# Refining an Antibody Fv Against a DUF4277 Domain, One Mutation at a Time

The target is a DUF4277 domain-containing protein from Cyanophyceae, possibly shown as only one domain of the full protein. The binder is an antibody Fv, with a heavy chain (VH) and a light chain (VL).

Target sequence: MAHLPQQIISERIDDVVLLLEVMKKMGLPEILNQYLPRHWKQEGLDWGWVACIWLSYIISQGDHRKVRVREWVEQRHYTIEQVCGIKIRETDFTDDRLGILLKRLSKPETWK

Starting binder: VH: EVKLVESGGDLVKPGGSLKLSCAASGFTISYYWMSWVRQTPDKRLEWVATINSDGSKTYYPDSVKGRFTISRDNAKNTLYLQIDSLKSEDTAIYFCARDEDDIIMSYWGQGTSVTVSS VL: DIVMTQSPATLSVTPGDRVSLSCRASQTAEPYLHWYQQKSHESPRLLIKFADTLESGIPSRFSGSGSGSDFTLSINSVEPEDVGVYYCQNIYKPPPTFGGGTKLEIK

Here is the predicted structure of the unmutated complex.
Amino acid sequence: MAHLPQQIISERIDDVVLLLEVMKKMGLPEILNQYLPRHWKQEGLDWGWVACIWLSYIISQGDHRKVRVREWVEQRHYTIEQVCGIKIRETDFTDDRLGILLKRLSKPETWK
Amino acid sequence: EVKLVESGGDLVKPGGSLKLSCAASGFTISYYWMSWVRQTPDKRLEWVATINSDGSKTYYPDSVKGRFTISRDNAKNTLYLQIDSLKSEDTAIYFCARDEDDIIMSYWGQGTSVTVSS
Amino acid sequence: DIVMTQSPATLSVTPGDRVSLSCRASQTAEPYLHWYQQKSHESPRLLIKFADTLESGIPSRFSGSGSGSDFTLSINSVEPEDVGVYYCQNIYKPPPTFGGGTKLEIK
Repeated sequence: MAHLPQQIISERIDDVVLLLEVMKKMGLPEILNQYLPRHWKQEGLDWGWVACIWLSYIISQGDHRKVRVREWVEQRHYTIEQVCGIKIRETDFTDDRLGILLKRLSKPETWK
Repeated sequence: EVKLVESGGDLVKPGGSLKLSCAASGFTISYYWMSWVRQTPDKRLEWVATINSDGSKTYYPDSVKGRFTISRDNAKNTLYLQIDSLKSEDTAIYFCARDEDDIIMSYWGQGTSVTVSS
Repeated sequence: DIVMTQSPATLSVTPGDRVSLSCRASQTAEPYLHWYQQKSHESPRLLIKFADTLESGIPSRFSGSGSGSDFTLSINSVEPEDVGVYYCQNIYKPPPTFGGGTKLEIK
């Protein structure tokens, strides 16, 4: 176990485990990926998980500002990866990455 | 300070070859996708090659595919473009550019001039 | 390939004018549409990313707008230092393509 069970899990987990487990069991990230395909140059996390983790931030913190999402994810990095079974890159939640997602989600054709 | 310096442009005859270099300083290229874009004498910009961070993926337009080879040496912080079977339409100023993972050519070098003439 | 068409080819203005430069794509390019400025004897410089987001360090008189396949770069009060050629770029899918440019010049 590289992440010691330790004082390190002293992260503020909040309700993130429950929210992410529910979304994972719903298959929500996979559903969203069908409507939000990766850009041909995109590396890192699929859009479905970016959206689900951002939604968990909004529900948990009551804050829509994307400039704070990156810090929130970093503080809970290990927890999110373990619950979701994913790997998070430092660039998965940049302002640019989140801005692209918001633009794509605002399009009516995404919801067809 | 982010800086990209191209070199290796020259006057060559049709059918010839050149290897262009792009020396990067102020950042480590291994974290970035890198691209080559050329500007023809009529001032049009044309993308000619892209390479991902570790060099495992390369991309070219049909106009240069099979003739141009992009490569990188991350240990030397240097990007390369091998240009073979040169044609007169390859005459251009060749710029290297740093791409972000979010697909933005955020920094460009000053360019190196390639002229293909008989 | 996505063809990018810029208009007008040349725009002659007086300092202080509000101007708009058009960029049209042959199919959707949103949001992967960027704008670059190239001054004489210089390399291109990124101005606007993702159609409407101003790059850090770029003066606020520049703005971008548009959706789908129609995009606009606006300068709300042209300054003499804005002389140059402006290019839009699509990177929605390979190959990335540039428009033919709009030359901005002072009368």

Numbering runs sequentially along each chain. Binder residues carry the prefix VH or VL; residues without one belong to the target.

## The site

The binding site combines helical residues (W47, D96, R97, I100, K103, R104, E109) with loop residues (H39 to E43, R89, T91, T94, K107). It is rich in positive charge, has aromatic surface at H39, W40 and W47, and carries acidic spots at E43 and D96.

In the starting model, acidic residues of CDR-H3 met the basic ones: VH D99 paired with K41, VH D101 with R89, and VH D102 with R97. VH W33 and VH I103 lay near K41, while VH Y59, VL P94 and VL P96 covered W40. On the light chain, VL K49 paired with D96 and VL D52 with K103.

Every structure and ranking here is a computed estimate of interface quality, with no laboratory test behind it. Each round mutated the best design so far, and a mutation was carried forward only if the result ranked higher.

## Round 1: VL P31V

This mutation in CDR-L1 was superior by the score to the starting design, so it was kept. Both the old proline and the new valine lay against K103. The differences appeared nearby: VL E30 moved its salt bridge from K107 to R104, and VL T53 gained a hydrogen bond to K103. Perhaps valine suited the loop better, but the contact at position 31 itself does not show why.

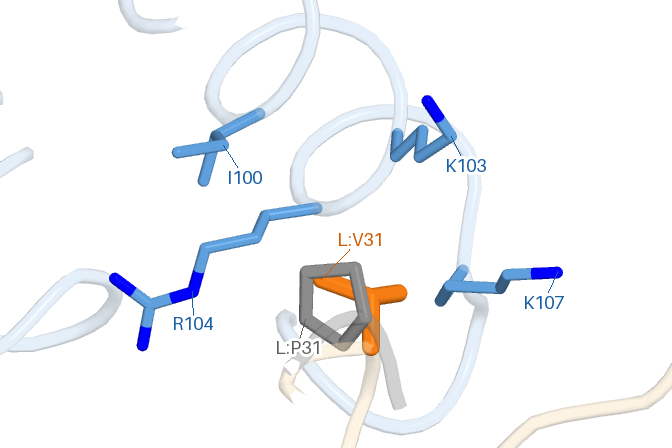
Close-up of VL P31V, with the old side chain in gray, the new one in orange, and target residues I100, K103, R104 and K107 in blue. Here and below, any dashes link polar atoms that lie close in one sampled model; only those that persist from model to model count as bonds in the text.

## Round 2: VH I103F + I104V

These neighboring mutations in CDR-H3 far outperformed the best design so far in silico, and both were carried forward. VH I103 had touched mainly H39. VH F103 reached H39, K41, Q42, W47 and I100, a much broader contact. Position 104 stayed at the edge, brushing D96 before and K41 after. The larger, aromatic side chain at 103 probably filled space that isoleucine left open, though the pair was tested together.

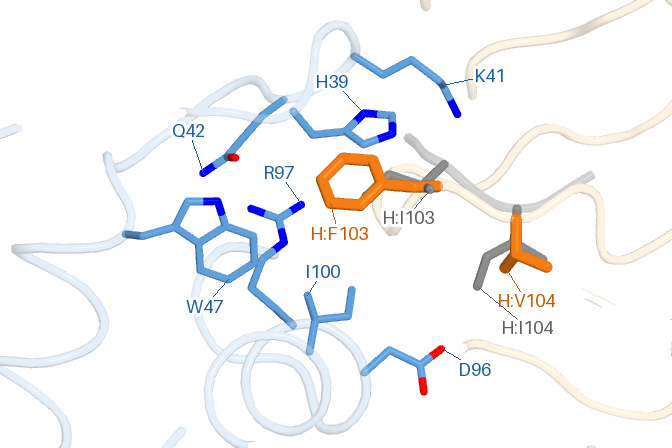
Close-up of VH I103F + I104V beside H39, K41, Q42, W47, D96, R97 and I100.

## Round 3: VL Y92N + P94G

This CDR-L3 pair was strongly disfavored by the calculation, and the best design so far stood. VL Y92 had made a hydrogen bond to W40 through its backbone, and VL P94 had lain against the same tryptophan. Afterward, both positions made only marginal contact. Glycine has no side chain to cover W40, which may have contributed, but this round cannot divide the blame.

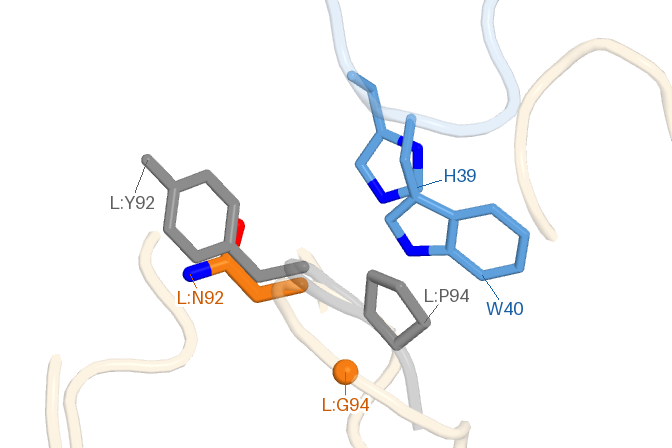
Close-up of VL Y92N + P94G beside H39 and W40.

## Round 4: VH W33F + VL Y32F

This pair, one mutation in CDR-H1 and one in CDR-L1, was far inferior by the score and was dropped. VH W33 had contacted K41 and E43, with a hydrogen bond to E43; VL Y32 had rested on H39 and I100. With both changed, the model no longer settled on a reliable placement, so the new contacts cannot be read. Phenylalanine cannot supply the polar groups of tryptophan or tyrosine, a plausible reason for the drop.

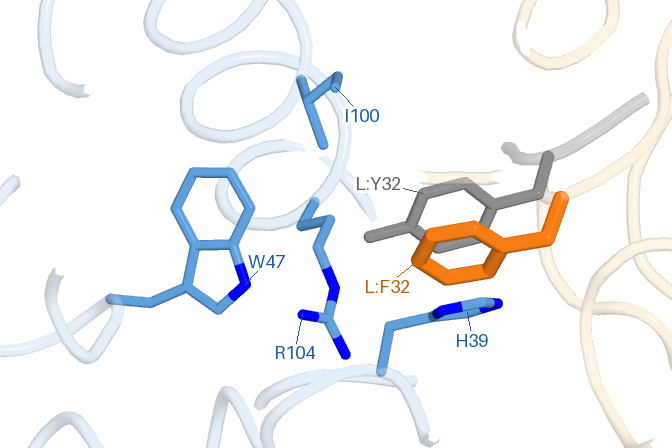
Close-up of VL Y32F, with target residues H39, W47, I100 and R104.

## Round 5: VH N52Y + Y59E

These two CDR-H2 mutations far underperformed the best design so far in silico and were not kept. VH Y52 gained contact with E43, which asparagine had hardly reached. VH E59, however, lost most of the tyrosine's contact with W40, and the backbone hydrogen bond from VH E100 to K41 disappeared. The likely cost was replacing an aromatic ring with a charged, non-aromatic side chain beside W40, although the two effects were not separated.

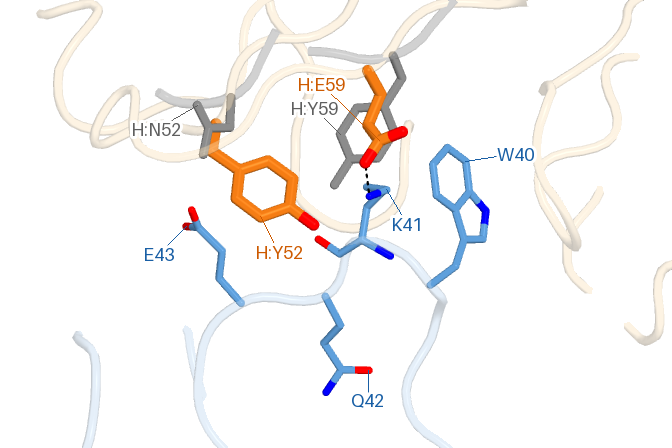
Close-up of VH N52Y + Y59E beside W40, K41, Q42 and E43.

## Round 6: VH E100S + VL F50Y

This pair, in CDR-H3 and CDR-L2, came out about level with the best design so far and was not carried forward. Position 100 kept its hydrogen bond to K41, which comes from the backbone. VL Y50 kept the phenylalanine's contacts with D96, I100 and K103 and added a hydrogen bond to D96. That extra bond brought no visible net gain, perhaps because the tyrosine's added polar group also had to give up water.

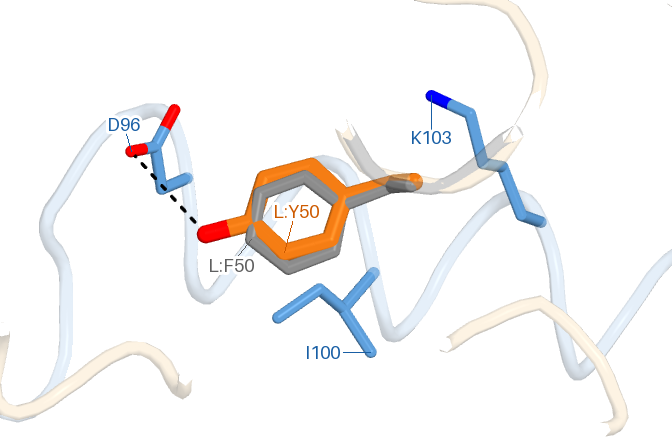
Close-up of VL F50Y, with target residues D96, I100 and K103.

## Round 7: VH F103Y + VL I91Q

Pairing a CDR-H3 mutation with one in CDR-L3 was disfavored by the calculation, so neither was kept. The contacts barely registered the change. VH Y103 touched the same residues as phenylalanine, VL Q91 kept its backbone hydrogen bonds to H39 and W40, and VH D99 even gained one to K41. Both mutations added polarity to hydrophobic side chains, which may explain the loss, but the contacts do not show it.

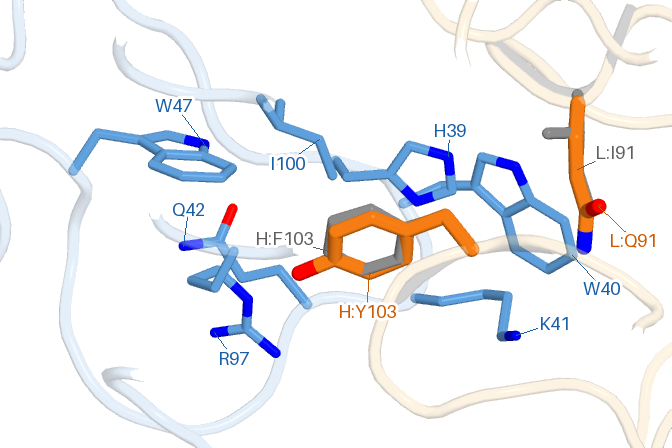
Close-up of VH F103Y + VL I91Q beside H39, W40, K41, Q42, W47, R97 and I100.

## Round 8: VL E30D

This single CDR-L1 mutation was inferior by the score, and glutamate stayed. The contacts alone would have suggested otherwise: VL E30 had paired with R104, while VL D30 paired with both R104 and K107. Aspartate has the same charge on a shorter side chain, so reach may matter here, but the modelled contacts leave the result unexplained.

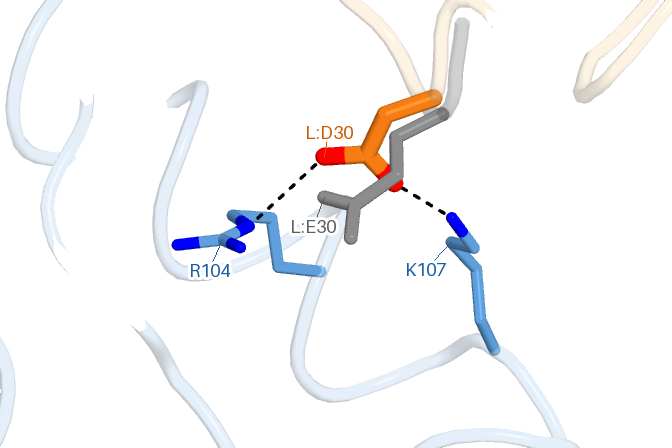
Close-up of VL E30D beside R104 and K107.

## Round 9: VL F50P + I91V

These mutations in CDR-L2 and CDR-L3 far underperformed in silico, and the best design so far was unchanged. VL V91 kept both backbone hydrogen bonds. VL P50 still touched I100 and gained a backbone hydrogen bond to K103, but lost the phenylalanine's contact with D96. Across the interface, VH E100 and VH D102 also lost contacts. Losing the aromatic ring at position 50 is a reasonable suspect, not a proven one.

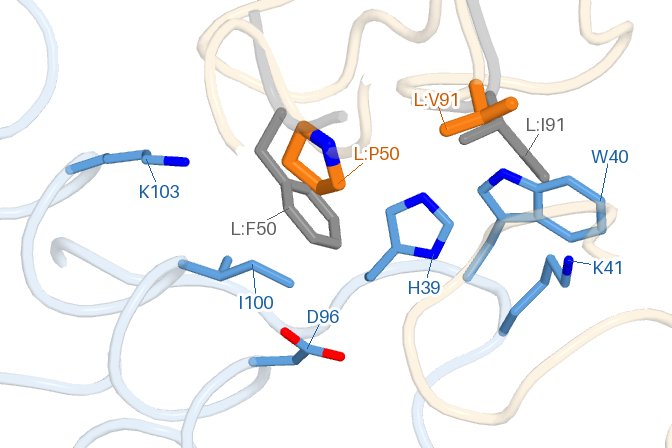
Close-up of VL F50P + I91V beside H39, W40, K41, D96, I100 and K103.

## Round 10: VL I91L + Y92N

This CDR-L3 pair was favored by the calculation over the best design so far, and both mutations were carried forward. VL L91 kept the backbone hydrogen bonds to H39 and W40. VL N92 gave up the tyrosine's backbone bond to W40 and made only light contact, while VL V31 now also touched R104. The contacts do not clearly explain the gain. Still, Y92N had also been present in round 3, so it need not be harmful in every combination.

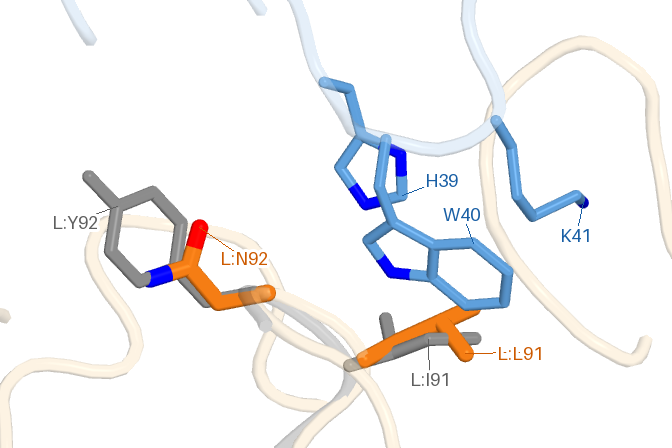
Close-up of VL I91L + Y92N beside H39, W40 and K41.

## Round 11: VH Y59R + D99T

This pair, in CDR-H2 and CDR-H3, was far inferior by the score and was rejected. VH Y59 had covered W40, and VH D99 had held a salt bridge with K41. With both replaced, the model gave no dependable placement from which to read new contacts. Threonine has no charge to pair with K41, while arginine adds positive charge to an already basic area; together these offer a likely explanation.

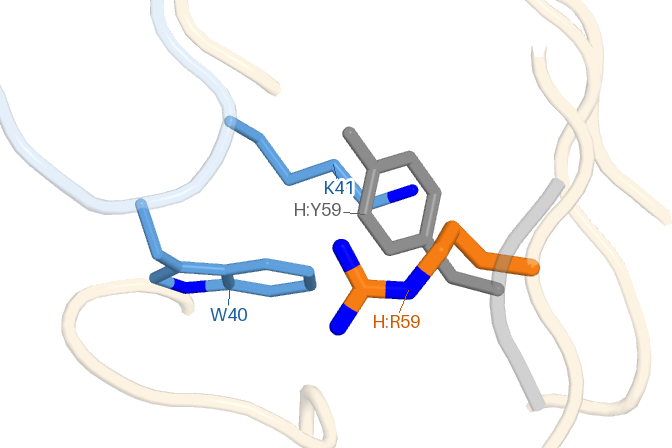
Close-up of VH Y59R, with target residues W40 and K41.

## Round 12: VH F103I + VL K49L

Mutating CDR-H3 together with a light-chain framework position was strongly disfavored by the calculation, and neither change was kept. VH I103 only grazed H39, K41 and I100, losing most of the phenylalanine's broad contact. VL L49 made no lasting contact, whereas VL K49 had paired with D96. VH D101 also lost its salt bridge with R89 and moved close to D96, another acid. Lost bulk and lost charge pairing probably both mattered, in unknown shares.

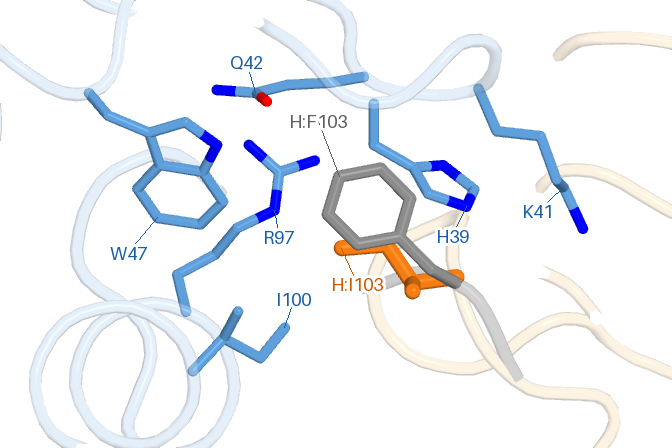
Close-up of VH F103I, with target residues H39, K41, Q42, W47, R97 and I100.

## Round 13: VL T53V

This CDR-L2 mutation scored about the same as the best design so far, so threonine remained. Its hydrogen bond to K103 was lost, valine made only slight contact, and VL F50 no longer touched K103. Since the ranking hardly moved, that hydrogen bond probably contributed little overall.

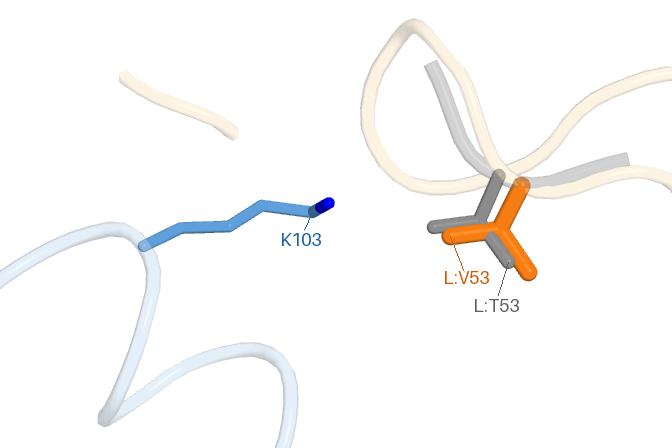
Close-up of VL T53V beside K103.

## Round 14: VH F103A

This lone CDR-H3 mutation underperformed the best design so far in silico and was dropped. VH A103 kept only the contact with H39. VH D101 and VH D102 also lost hydrogen bonds, including those to T91 and T94, despite a few new contacts elsewhere. Alanine is probably too small to replace the phenylalanine's surface, and here no second mutation confuses the reading.

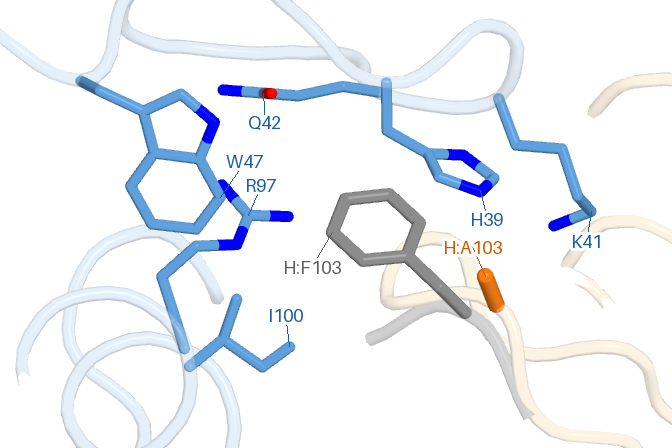
Close-up of VH F103A beside H39, K41, Q42, W47, R97 and I100.

## Round 15: VL T53D

This CDR-L2 mutation was neither favored nor disfavored by the calculation, and it was not carried forward. VL D53 exchanged the threonine's hydrogen bond for a salt bridge with K103, but also sat near the acidic D96. Attraction to one and repulsion from the other may have roughly cancelled.

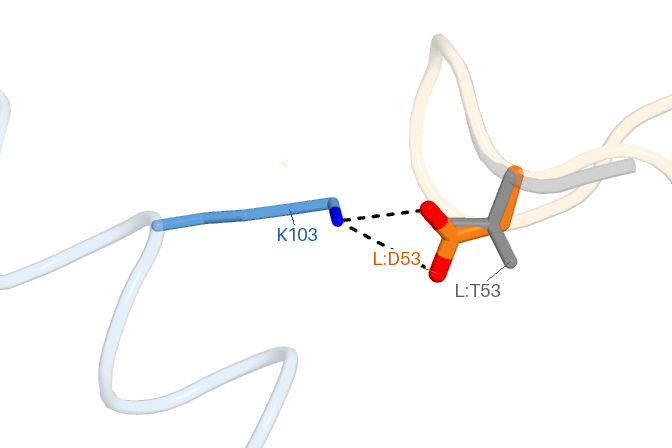
Close-up of VL T53D beside K103.

## The best design

The overall best was the design from round 10, which ranked far above the start. It carries VH I103F + I104V and VL P31V + I91L + Y92N.

Final binder: VH: EVKLVESGGDLVKPGGSLKLSCAASGFTISYYWMSWVRQTPDKRLEWVATINSDGSKTYYPDSVKGRFTISRDNAKNTLYLQIDSLKSEDTAIYFCARDEDDFVMSYWGQGTSVTVSS VL: DIVMTQSPATLSVTPGDRVSLSCRASQTAEVYLHWYQQKSHESPRLLIKFADTLESGIPSRFSGSGSGSDFTLSINSVEPEDVGVYYCQNLNKPPPTFGGGTKLEIK

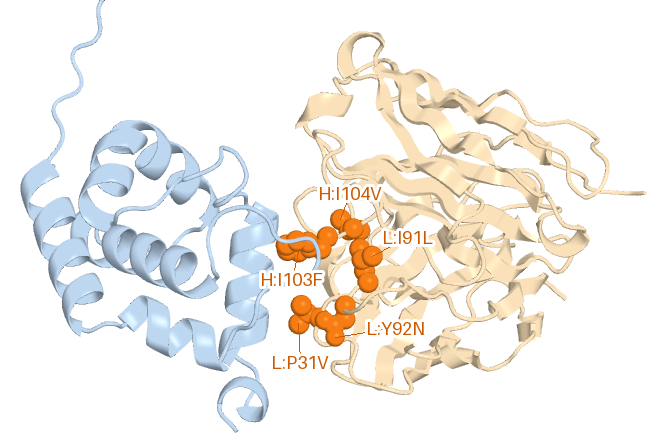
The whole final complex, with the target in pale blue, the binder in pale orange, and side chains that differ from the start as orange spheres.

## What this target wants from a binder

The predictions favor a large aromatic side chain at VH 103, set among H39, K41, W47 and I100. Phenylalanine is the best supported choice: alanine lost on its own, while isoleucine and tyrosine lost alongside other mutations.

Around that center, the models favor acids facing the basic surface, with VH D99 toward K41, VH D101 toward R89 and R97, and VH D102 toward R97. Of these, only D99 was mutated, and only together with Y59. VL K49 supplies the opposite charge for D96, though its replacement was also tested only in a pair. At VL 30, glutamate was favored over aspartate in a clean comparison.

W40 appears to want cover from VH Y59 and VL P94. Both replacements of Y59 ranked far lower, each with a partner, and the case for P94 rests on one paired test. VH W33 and VL Y32 are also best left alone, since changing them together was costly.

Other positions are more forgiving. VL 53 accepted valine or aspartate without a clear change, and VL F50Y was neutral alongside E100S. Valine at VL 31 was favored by itself, while leucine at VL 91 was favored only together with Y92N.

What to avoid, then, is shrinking the aromatic center, putting charge in place of the ring over W40, or removing charges that already have partners. A new contact is not enough by itself: several mutations gained one and ranked no better, or worse.